Client: The target is a GNAT family N-acetyltransferase from Betaproteobacteria. What chemical problem does the site pose?

Consultant: Its helices and strands mix hydrophobic side chains with polar and charged ones, many of them acidic. A binder has to cover the oily parts without stranding the polar groups. All structures and binding effects here are computed, and none is measured.

Client: The target sequence is: MLHPAHVVHLPILRTLIRDGAANGTLDRELAADTRESALFFSNLRQALKTGYFVEEDPRTGDLTTVAVPGYVYIPDRGAASAPIGFGLFRATGFGYELWLTGVEAAWRGHGHGRAMVDALLNTPEGKRAYVMRVHRFGRDSAAMAHLLSSLGYACARESARHSWYVRADAPPGLAEYIRTATSAAPAVH

The starting minibinder is: MEFKSDRQREIFLAVADTAIRIARERDGSRRLALRVVEAIIRWIEDGNPDRPPPRIRIRRPRRR

This is the structural model for those sequences.
């Protein structure tokens, strides 16, 4: 089951984001404790408090704010009383992107990733999550791509680092936006 | 400055602090930090807590 993400969840989010970065599922710059990654997690910490993440446009350097509603996942089965996974959405002009997800290493391979993503896509934000970027060469990338295809997403574009999955019921302007953008929105960093 | 609620004040302070840290990391200039604060003050003065904070331009001159 899902619970709203709060600032008290930062430690598990940091662990899972660094794990994903280390295995190529997320931007690898977040794997090590550097000044840049510390800035990302400071930004995330305040976003868990305020609901707003400060984004930098990679092309112009402009700063903006974006709503980032999020959830932590506690499995319905077993004795786990703490979150084992998370999902963060990112607001777009066309709804939401399912921006970041992760599941604890000890819980992978037991169907929890699928169960968590299914639950996330049934939240109010998830029902409007028309796009997800999947890192092309990460450990979990093929599994995520397969899952998204089974949920009605299709790969609409590939860039150097990402495959862009778009849902069939996406608003009419989204496909053109994805097709014409070099980097329509910041990935993880 | 005056805030219309404790929530608005909390958002302003946390977002401004983060934006200033990013600006310093990219440019290191106090001028960019002051522009960030100025933009956020205008968002607060608009007084609409349902609108997102304004876009804050941290324009290089650096494209290195």
């Amino acid at each position: 089951m899902l619970h709203p993400a709060h600032v008290v969840h930062l430690p598990i989010l940091r662990t899972l984001i660094r794990d994903g970065a280390a295995n190529g599922t997320l931007d690898r710059e977040l794997a090590a404790d550097t000044r840049e990654s510390a800035l990302f997690f400071s930004n995330l910490r305040q976003a868990l408090k305020t609901g707003y993440f400060v984004e930098e446009d990679p092309r112009t350097g402009d700063l903006t704010t974006v709503a980032v509603p999020g959830y932590v996942y506690i499995p319905d089965r077993g004795a786990a009383s703490a979150p084992i996974g998370f999902g963060l959405f990112r607001a777009t002009g066309f709804g939401y992107e399912l921006w970041l997800t992760g599941v604890e290493a000890a819980w992978r391979g037991h169907g929890h990733g699928r169960a968590m993503v299914d639950a996330l896509l049934n939240t109010p934000e998830g029902k409007r999550a028309y796009v997800m970027r999947v890192h092309r060469f990460g450990r979990d990338s093929a599994a995520m791509a397969h899952l998204l295809s089974s949920l009605g997403y299709a790969c609409a574009r590939e860039s150097a680092r990402h495959s862009w999955y778009v849902r069939a019921d996406a608003p009419p302007g989204l496909a053109e936006y994805i097709r014409t953008a070099t980097s329509a929105a910041p990935a993880v960093h | 400055m005056e805030f219309k609620s404790d929530r608005q004040r909390e958002i302003f302070l946390a977002v401004a602090d983060t934006a200033i840290r990013i600006a310093r990391e990219r440019d290191g200039s106090r001028r960019l930090a002051l522009r960030v604060v100025e933009a956020i003050i205008r968002w607060i003065e608009d007084g609409n807590p349902d609108r997102p904070p304004p876009r804050i331009r941290i324009r290089r001159p650096r494209r290195r």

Does predicted binding go up, down or stay flat after I58L in the binder?

Consultant: Flat. This loop residue rests against target L63 either way, and leucine also reaches G61. The similar side chains seem interchangeable here, so the starting design remains the parent, the best design so far.

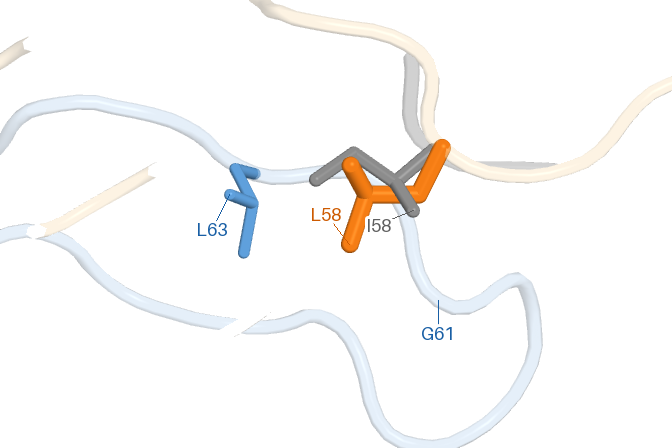
Binder I58L near target G61 and L63, with the old side chain gray, the new one orange and target residues blue. These views use one predicted model apiece and draw its polar contacts as dashes; only those that persist from model to model count as bonds in the text.

Client: Is combining E25L, P54K and I58L favourable?

Consultant: Yes, strongly, by prediction, and this mutant becomes the parent. In the binder's first helix, E25 pairs with target R35 but lies near the like charge of E36. Leucine gives up the salt bridge, removes that repulsion and packs against R35, E36 and L39. In the loop, K54 has the backbone NH that proline lacks and gains a backbone hydrogen bond with target T65. L58 adds a bond to target D62. Since I58L alone is neutral, the other substitutions probably matter, but their shares are unknown.

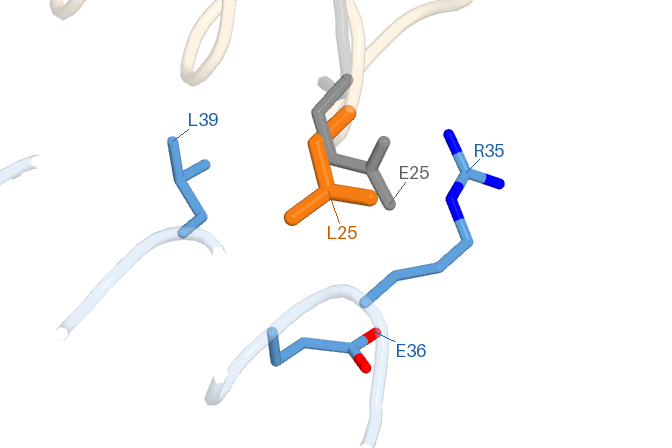
Binder E25L with target R35, E36 and L39.

Client: Does the A19F, R26V, P52L mutant lose affinity?

Consultant: Yes, the predicted loss is large, and no reliable bound arrangement emerges. In the parent, A19 grazes target V54 and L63, R26 pairs with target E56, and P52 rests on target Y52 and T65. Crowding by phenylalanine, the missing charge or a looser loop could each contribute.

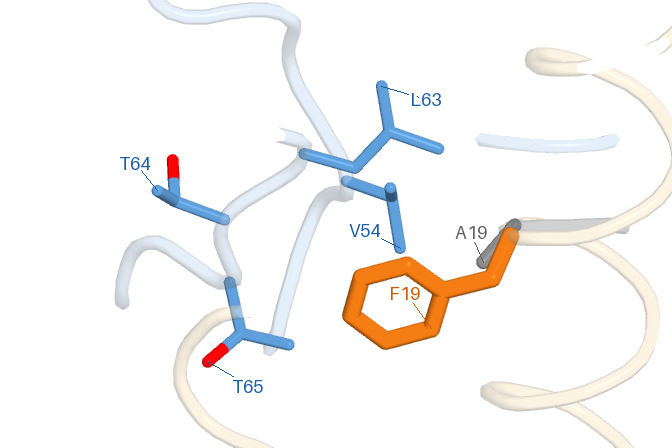
Binder A19F with target V54, L63, T64 and T65.

Client: Is the binder improved by A14M, R51E and R57M?

Consultant: It appears not; predicted binding worsens. M14 makes fuller contact with target Q46, K49 and T50, and M57 still lies against target D62. However, loop residue R51 packs on target Y52 and hydrogen bonds to T65, whereas glutamate only brushes Y52. Removing two arginines and adding an acid may suit this acidic region poorly, though no substitution is isolated.

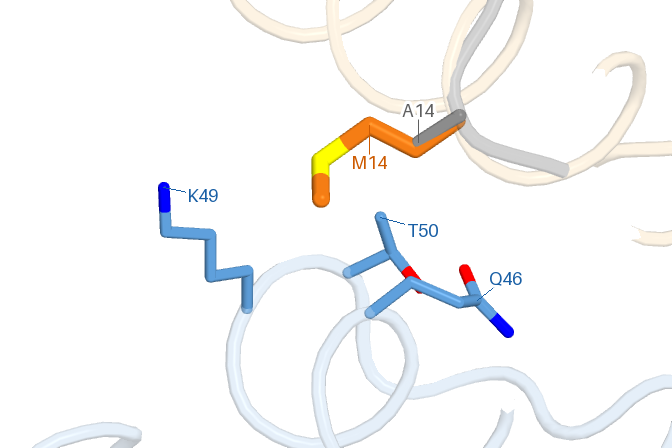
Binder A14M with target Q46, K49 and T50.

Client: Would it bind better or worse after T18V?

Consultant: Worse, in the model. Valine keeps this helix position's contacts with target N43 and V54 and adds Q46. Threonine's hydroxyl may suit the polar neighbours, but the contacts offer no clear explanation.

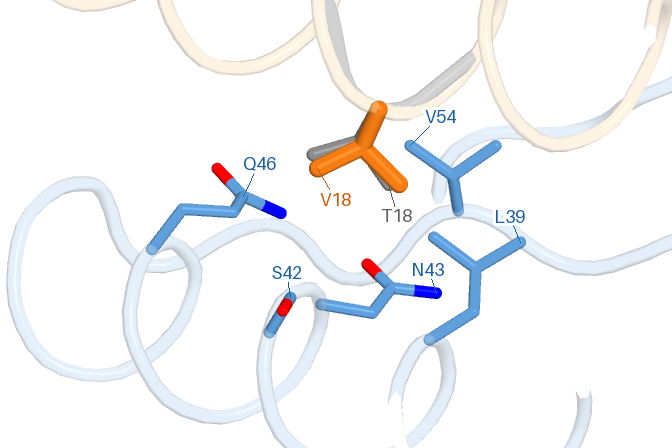
Binder T18V with target L39, S42, N43, Q46 and V54.

Client: Up, down or flat after V15E?

Consultant: Far down, by prediction. V15, in the first helix, lightly touches target Q46, T50, Y52, V54 and T65. Glutamate hydrogen bonds to Q46 and T50, while binder R7 loses its bond to the target K49 backbone. Partly burying a charge probably costs more than the new bonds repay.

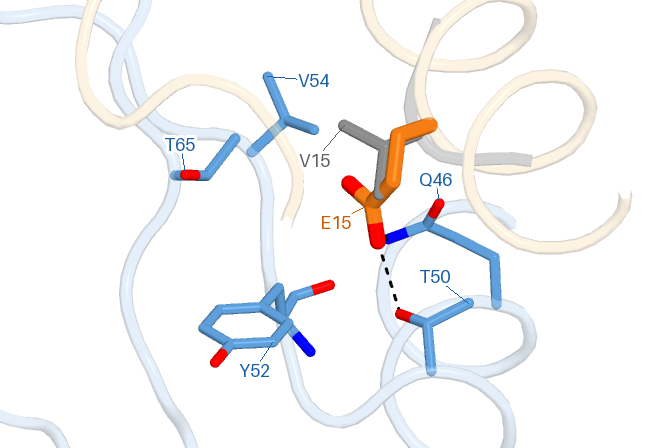
Binder V15E with target Q46, T50, Y52, V54 and T65.

Client: Is A19L a favourable change?

Consultant: No, it is predicted to be unfavourable. Leucine packs against target V54 and L63, which alanine hardly reaches. But binder L25 loses contact with target E36, and binder R26 lets go of target G61 while pairing with E36. The added bulk may nudge the helix out of place.

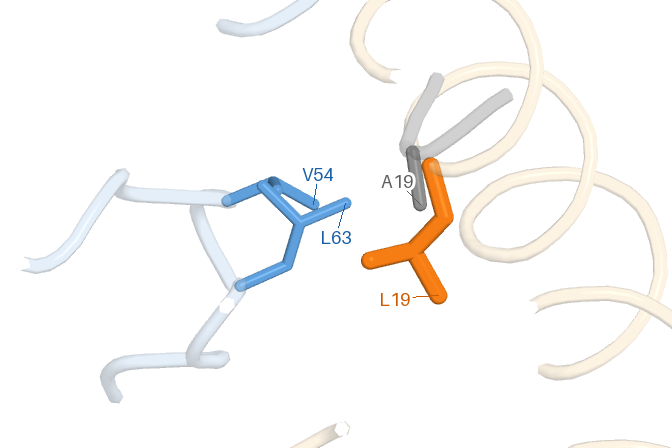
Binder A19L with target V54 and L63.

Client: Is affinity lost with A14M, I22D and R51L?

Consultant: Yes, heavily, according to the prediction, which yields no trustworthy complex. In the parent, helix residue I22 covers target L39 and V54, a hydrophobic patch ill suited to aspartate. That is a plausible cause, but enlarging A14 and removing R51's hydrogen bonds to target T65 could also hurt.

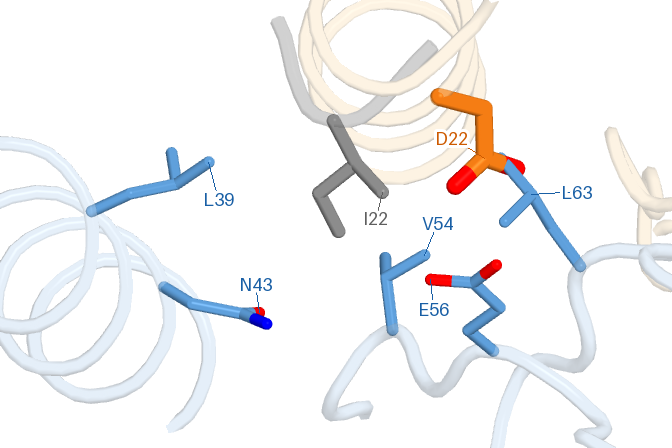
Binder I22D, overlaid on the parent's pose, with target L39, N43, V54, E56 and L63.

Client: Does R30L improve the binder?

Consultant: It appears so; computed binding improves, and this mutant is the new parent. Position 30, in the second helix, makes no lasting target contact with either side chain. Binder I11 gains contact with target Y52, so the effect may be indirect, perhaps through the binder's fold.

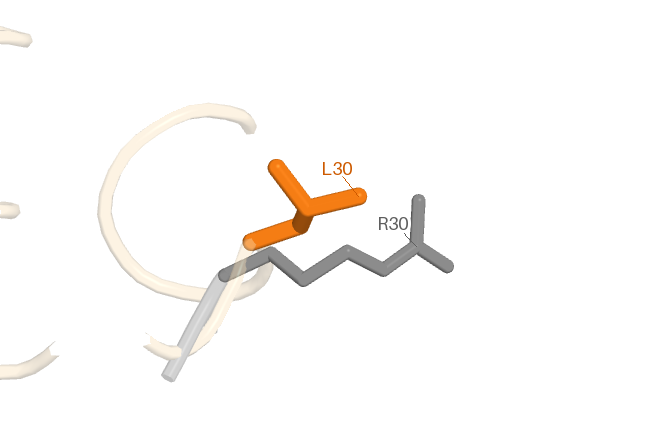
Binder R30L, with no target residue close enough to draw.

Client: Better or worse after K54N?

Consultant: Worse, as modelled. The backbone hydrogen bond with target T65 survives, though binder R26 loses its hold on target G61. Lysine's charge or backbone preferences may help the loop, but the local contacts don't settle it.

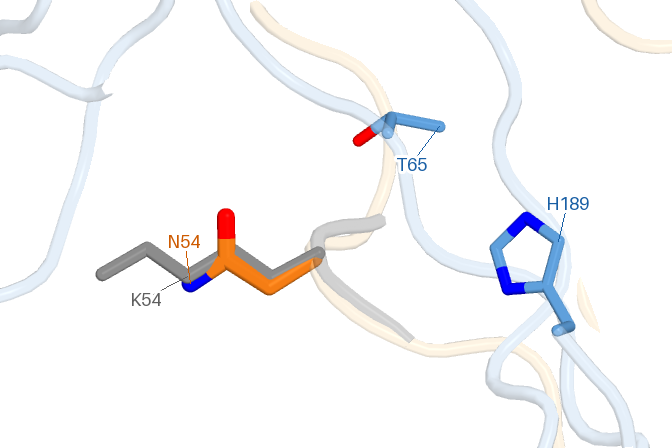
Binder K54N with target T65 and H189.

Client: Which way does binding move with A14G?

Consultant: Up, by prediction, so it is carried into the parent. Alanine skims target Q46 and T50, and glycine only Q46. Binder V15 gains a backbone hydrogen bond to Q46, R7 shifts its bond from the target K49 backbone to that of T50, and I11 loses its packing. Glycine usually destabilizes helices, but here losing the methyl may let the helix settle closer.

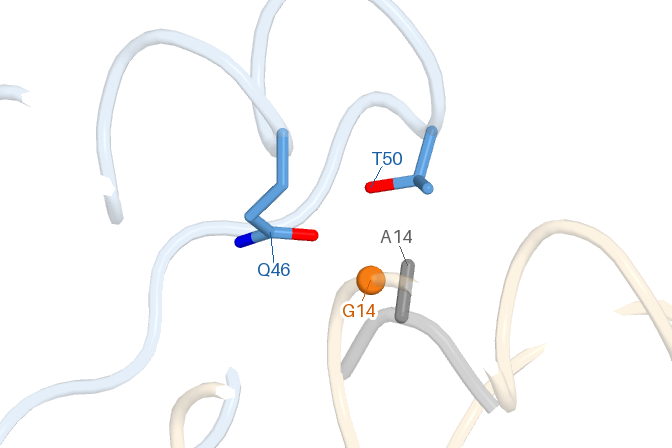
Binder A14G with target Q46 and T50.

Client: Are E10D, F12Y and T18V favourable together?

Consultant: No, the model finds them unfavourable. All lie in the first helix. D10 forms a salt bridge with target K49, which E10 scarcely reaches. Y12, like F12, has no steady target partner, and V18 keeps threonine's contacts. Binder V15 loses its bond to target Q46 and binder I22 its contact with target E56, but the blame can't be assigned from this mutant.

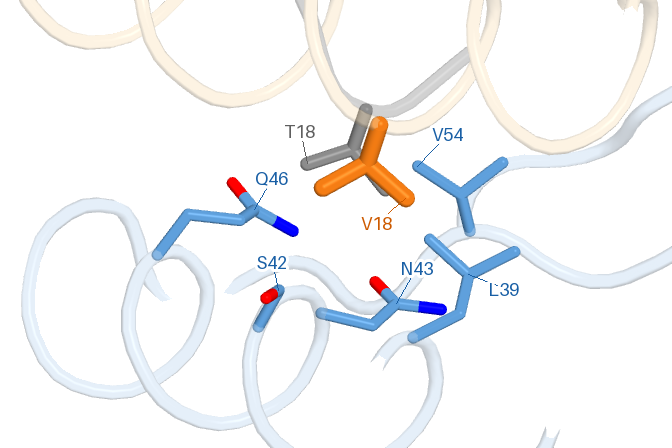
Binder T18V with target L39, S42, N43, Q46 and V54.

Client: Does E10D alone lose affinity?

Consultant: Yes, predicted affinity falls. The salt bridge to target K49 appears again, and binder I22 again leaves target E56. An exposed ion pair often earns little, and aspartate favours helices less than glutamate does. This may also account for the previous mutant's loss.

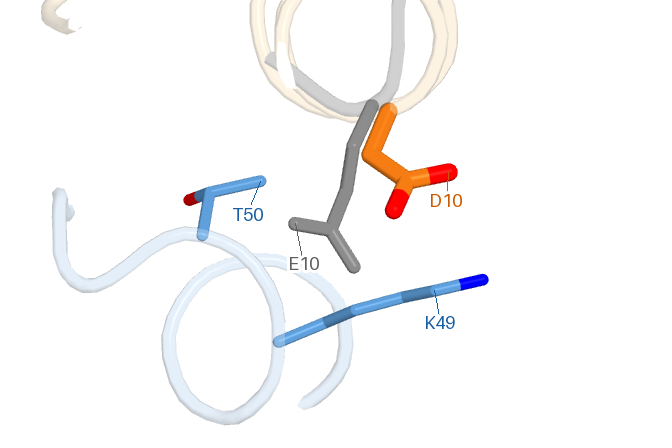
Binder E10D with target K49 and T50.

Client: Is the binder improved by R26K?

Consultant: Apparently not; computed binding weakens. Lysine keeps the salt bridge with target E56 but loses the packing and backbone hydrogen bond at G61. Arginine's longer, branched end seems able to serve both partners, so charge alone is probably insufficient.

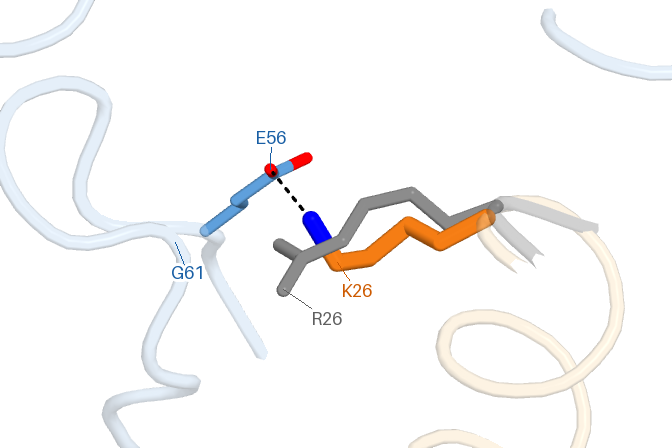
Binder R26K with target E56 and G61.

Client: Would the current parent bind better or worse with T18V alone?

Consultant: Neither; predicted binding is similar, and the parent stays. Both side chains sit against target N43 and V54. The same substitution hurts before R30L and A14G are present, so any benefit from the hydroxyl seems to depend on context.

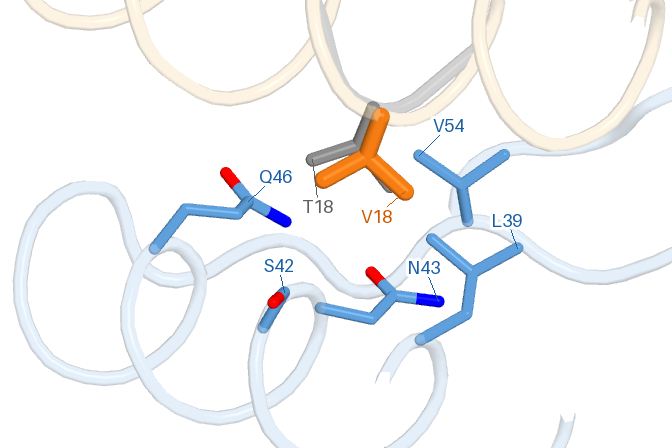
Binder T18V with target L39, S42, N43, Q46 and V54.

Client: Up, down or flat for I22S, P52Y and R55W?

Consultant: Sharply down, with no dependable predicted pose. The mutant replaces I22, which covers target L39 and V54, and P52, which rests on target Y52 and T65. It also removes loop residue R55, which pairs with target D57 and D62 and hydrogen bonds to T60. Tryptophan cannot supply those salt bridges, but any of the substitutions could be responsible.

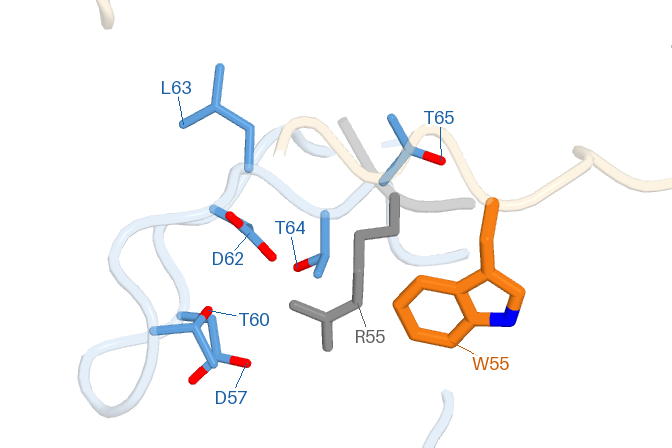
Binder R55W, overlaid on the parent's pose, with target D57, T60, D62, L63, T64 and T65.

Client: Is the combination of R26S, R51F and R63S favourable?

Consultant: No, it is predicted to be very unfavourable. S26 hydrogen bonds to target E56 but loses the salt bridge and the G61 contacts. F51 only grazes target Y52, where arginine packs, and binder position 63 has no steady contact either way. Damage at position 26 would fit the R26K result, though the other lost charges may contribute.

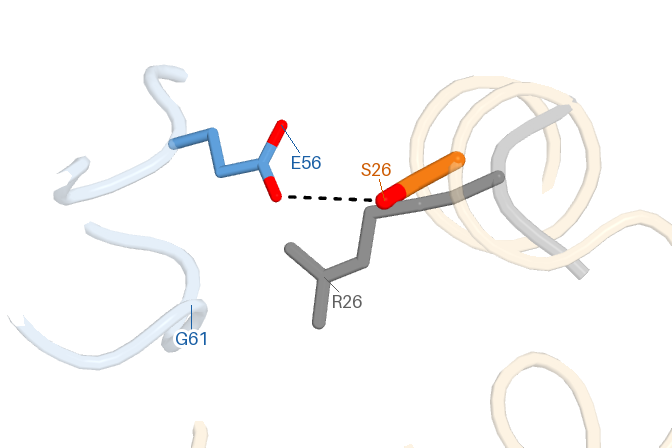
Binder R26S with target E56 and G61.

Client: Which design is best overall, and what does this target want?

Consultant: The design carrying A14G, E25L, R30L, P54K and I58L has a confidently modelled interface and is predicted to bind far better than the start. Its sequence is: MEFKSDRQREIFLGVADTAIRIARLRDGSLRLALRVVEAIIRWIEDGNPDRPPKRIRLRRPRRR

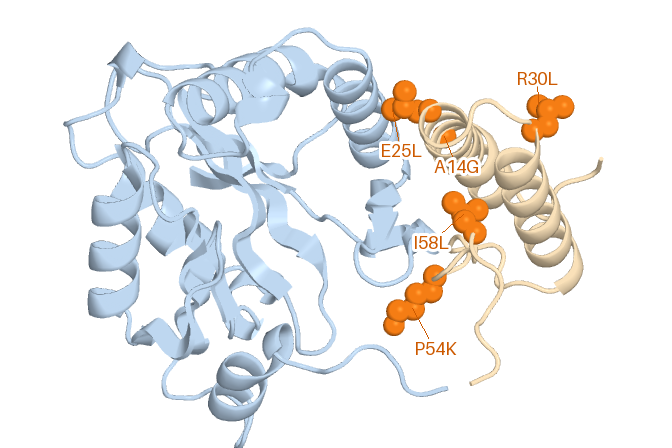
The final complex, with the target pale blue, the binder pale orange and side chains that differ from the start as orange spheres.

The predictions favour a helix and a loop working together. On the binder's helix, they favour hydrophobic side chains at 22 and 25 around target L39, and arginine at 26 to reach both target E56 and G61. Glycine suits position 14, valine 15, alanine 19 and threonine 18.

In the binder's loop, they favour backbone hydrogen bonds from positions 54, 56 and 58 to target T65, L63 and D62, with lysine preferred to asparagine at 54. R55 meets target D57 and D62, and R51 and P52 cover target Y52, although these binder residues are only ever changed alongside others. Away from the interface, leucine is favoured at 30.

They argue against acid at binder position 15 and probably 22, bulk at 19, aspartate at 10, and a shorter side chain at 26. An added contact is not enough, since several mutants gain one and are still predicted to bind worse.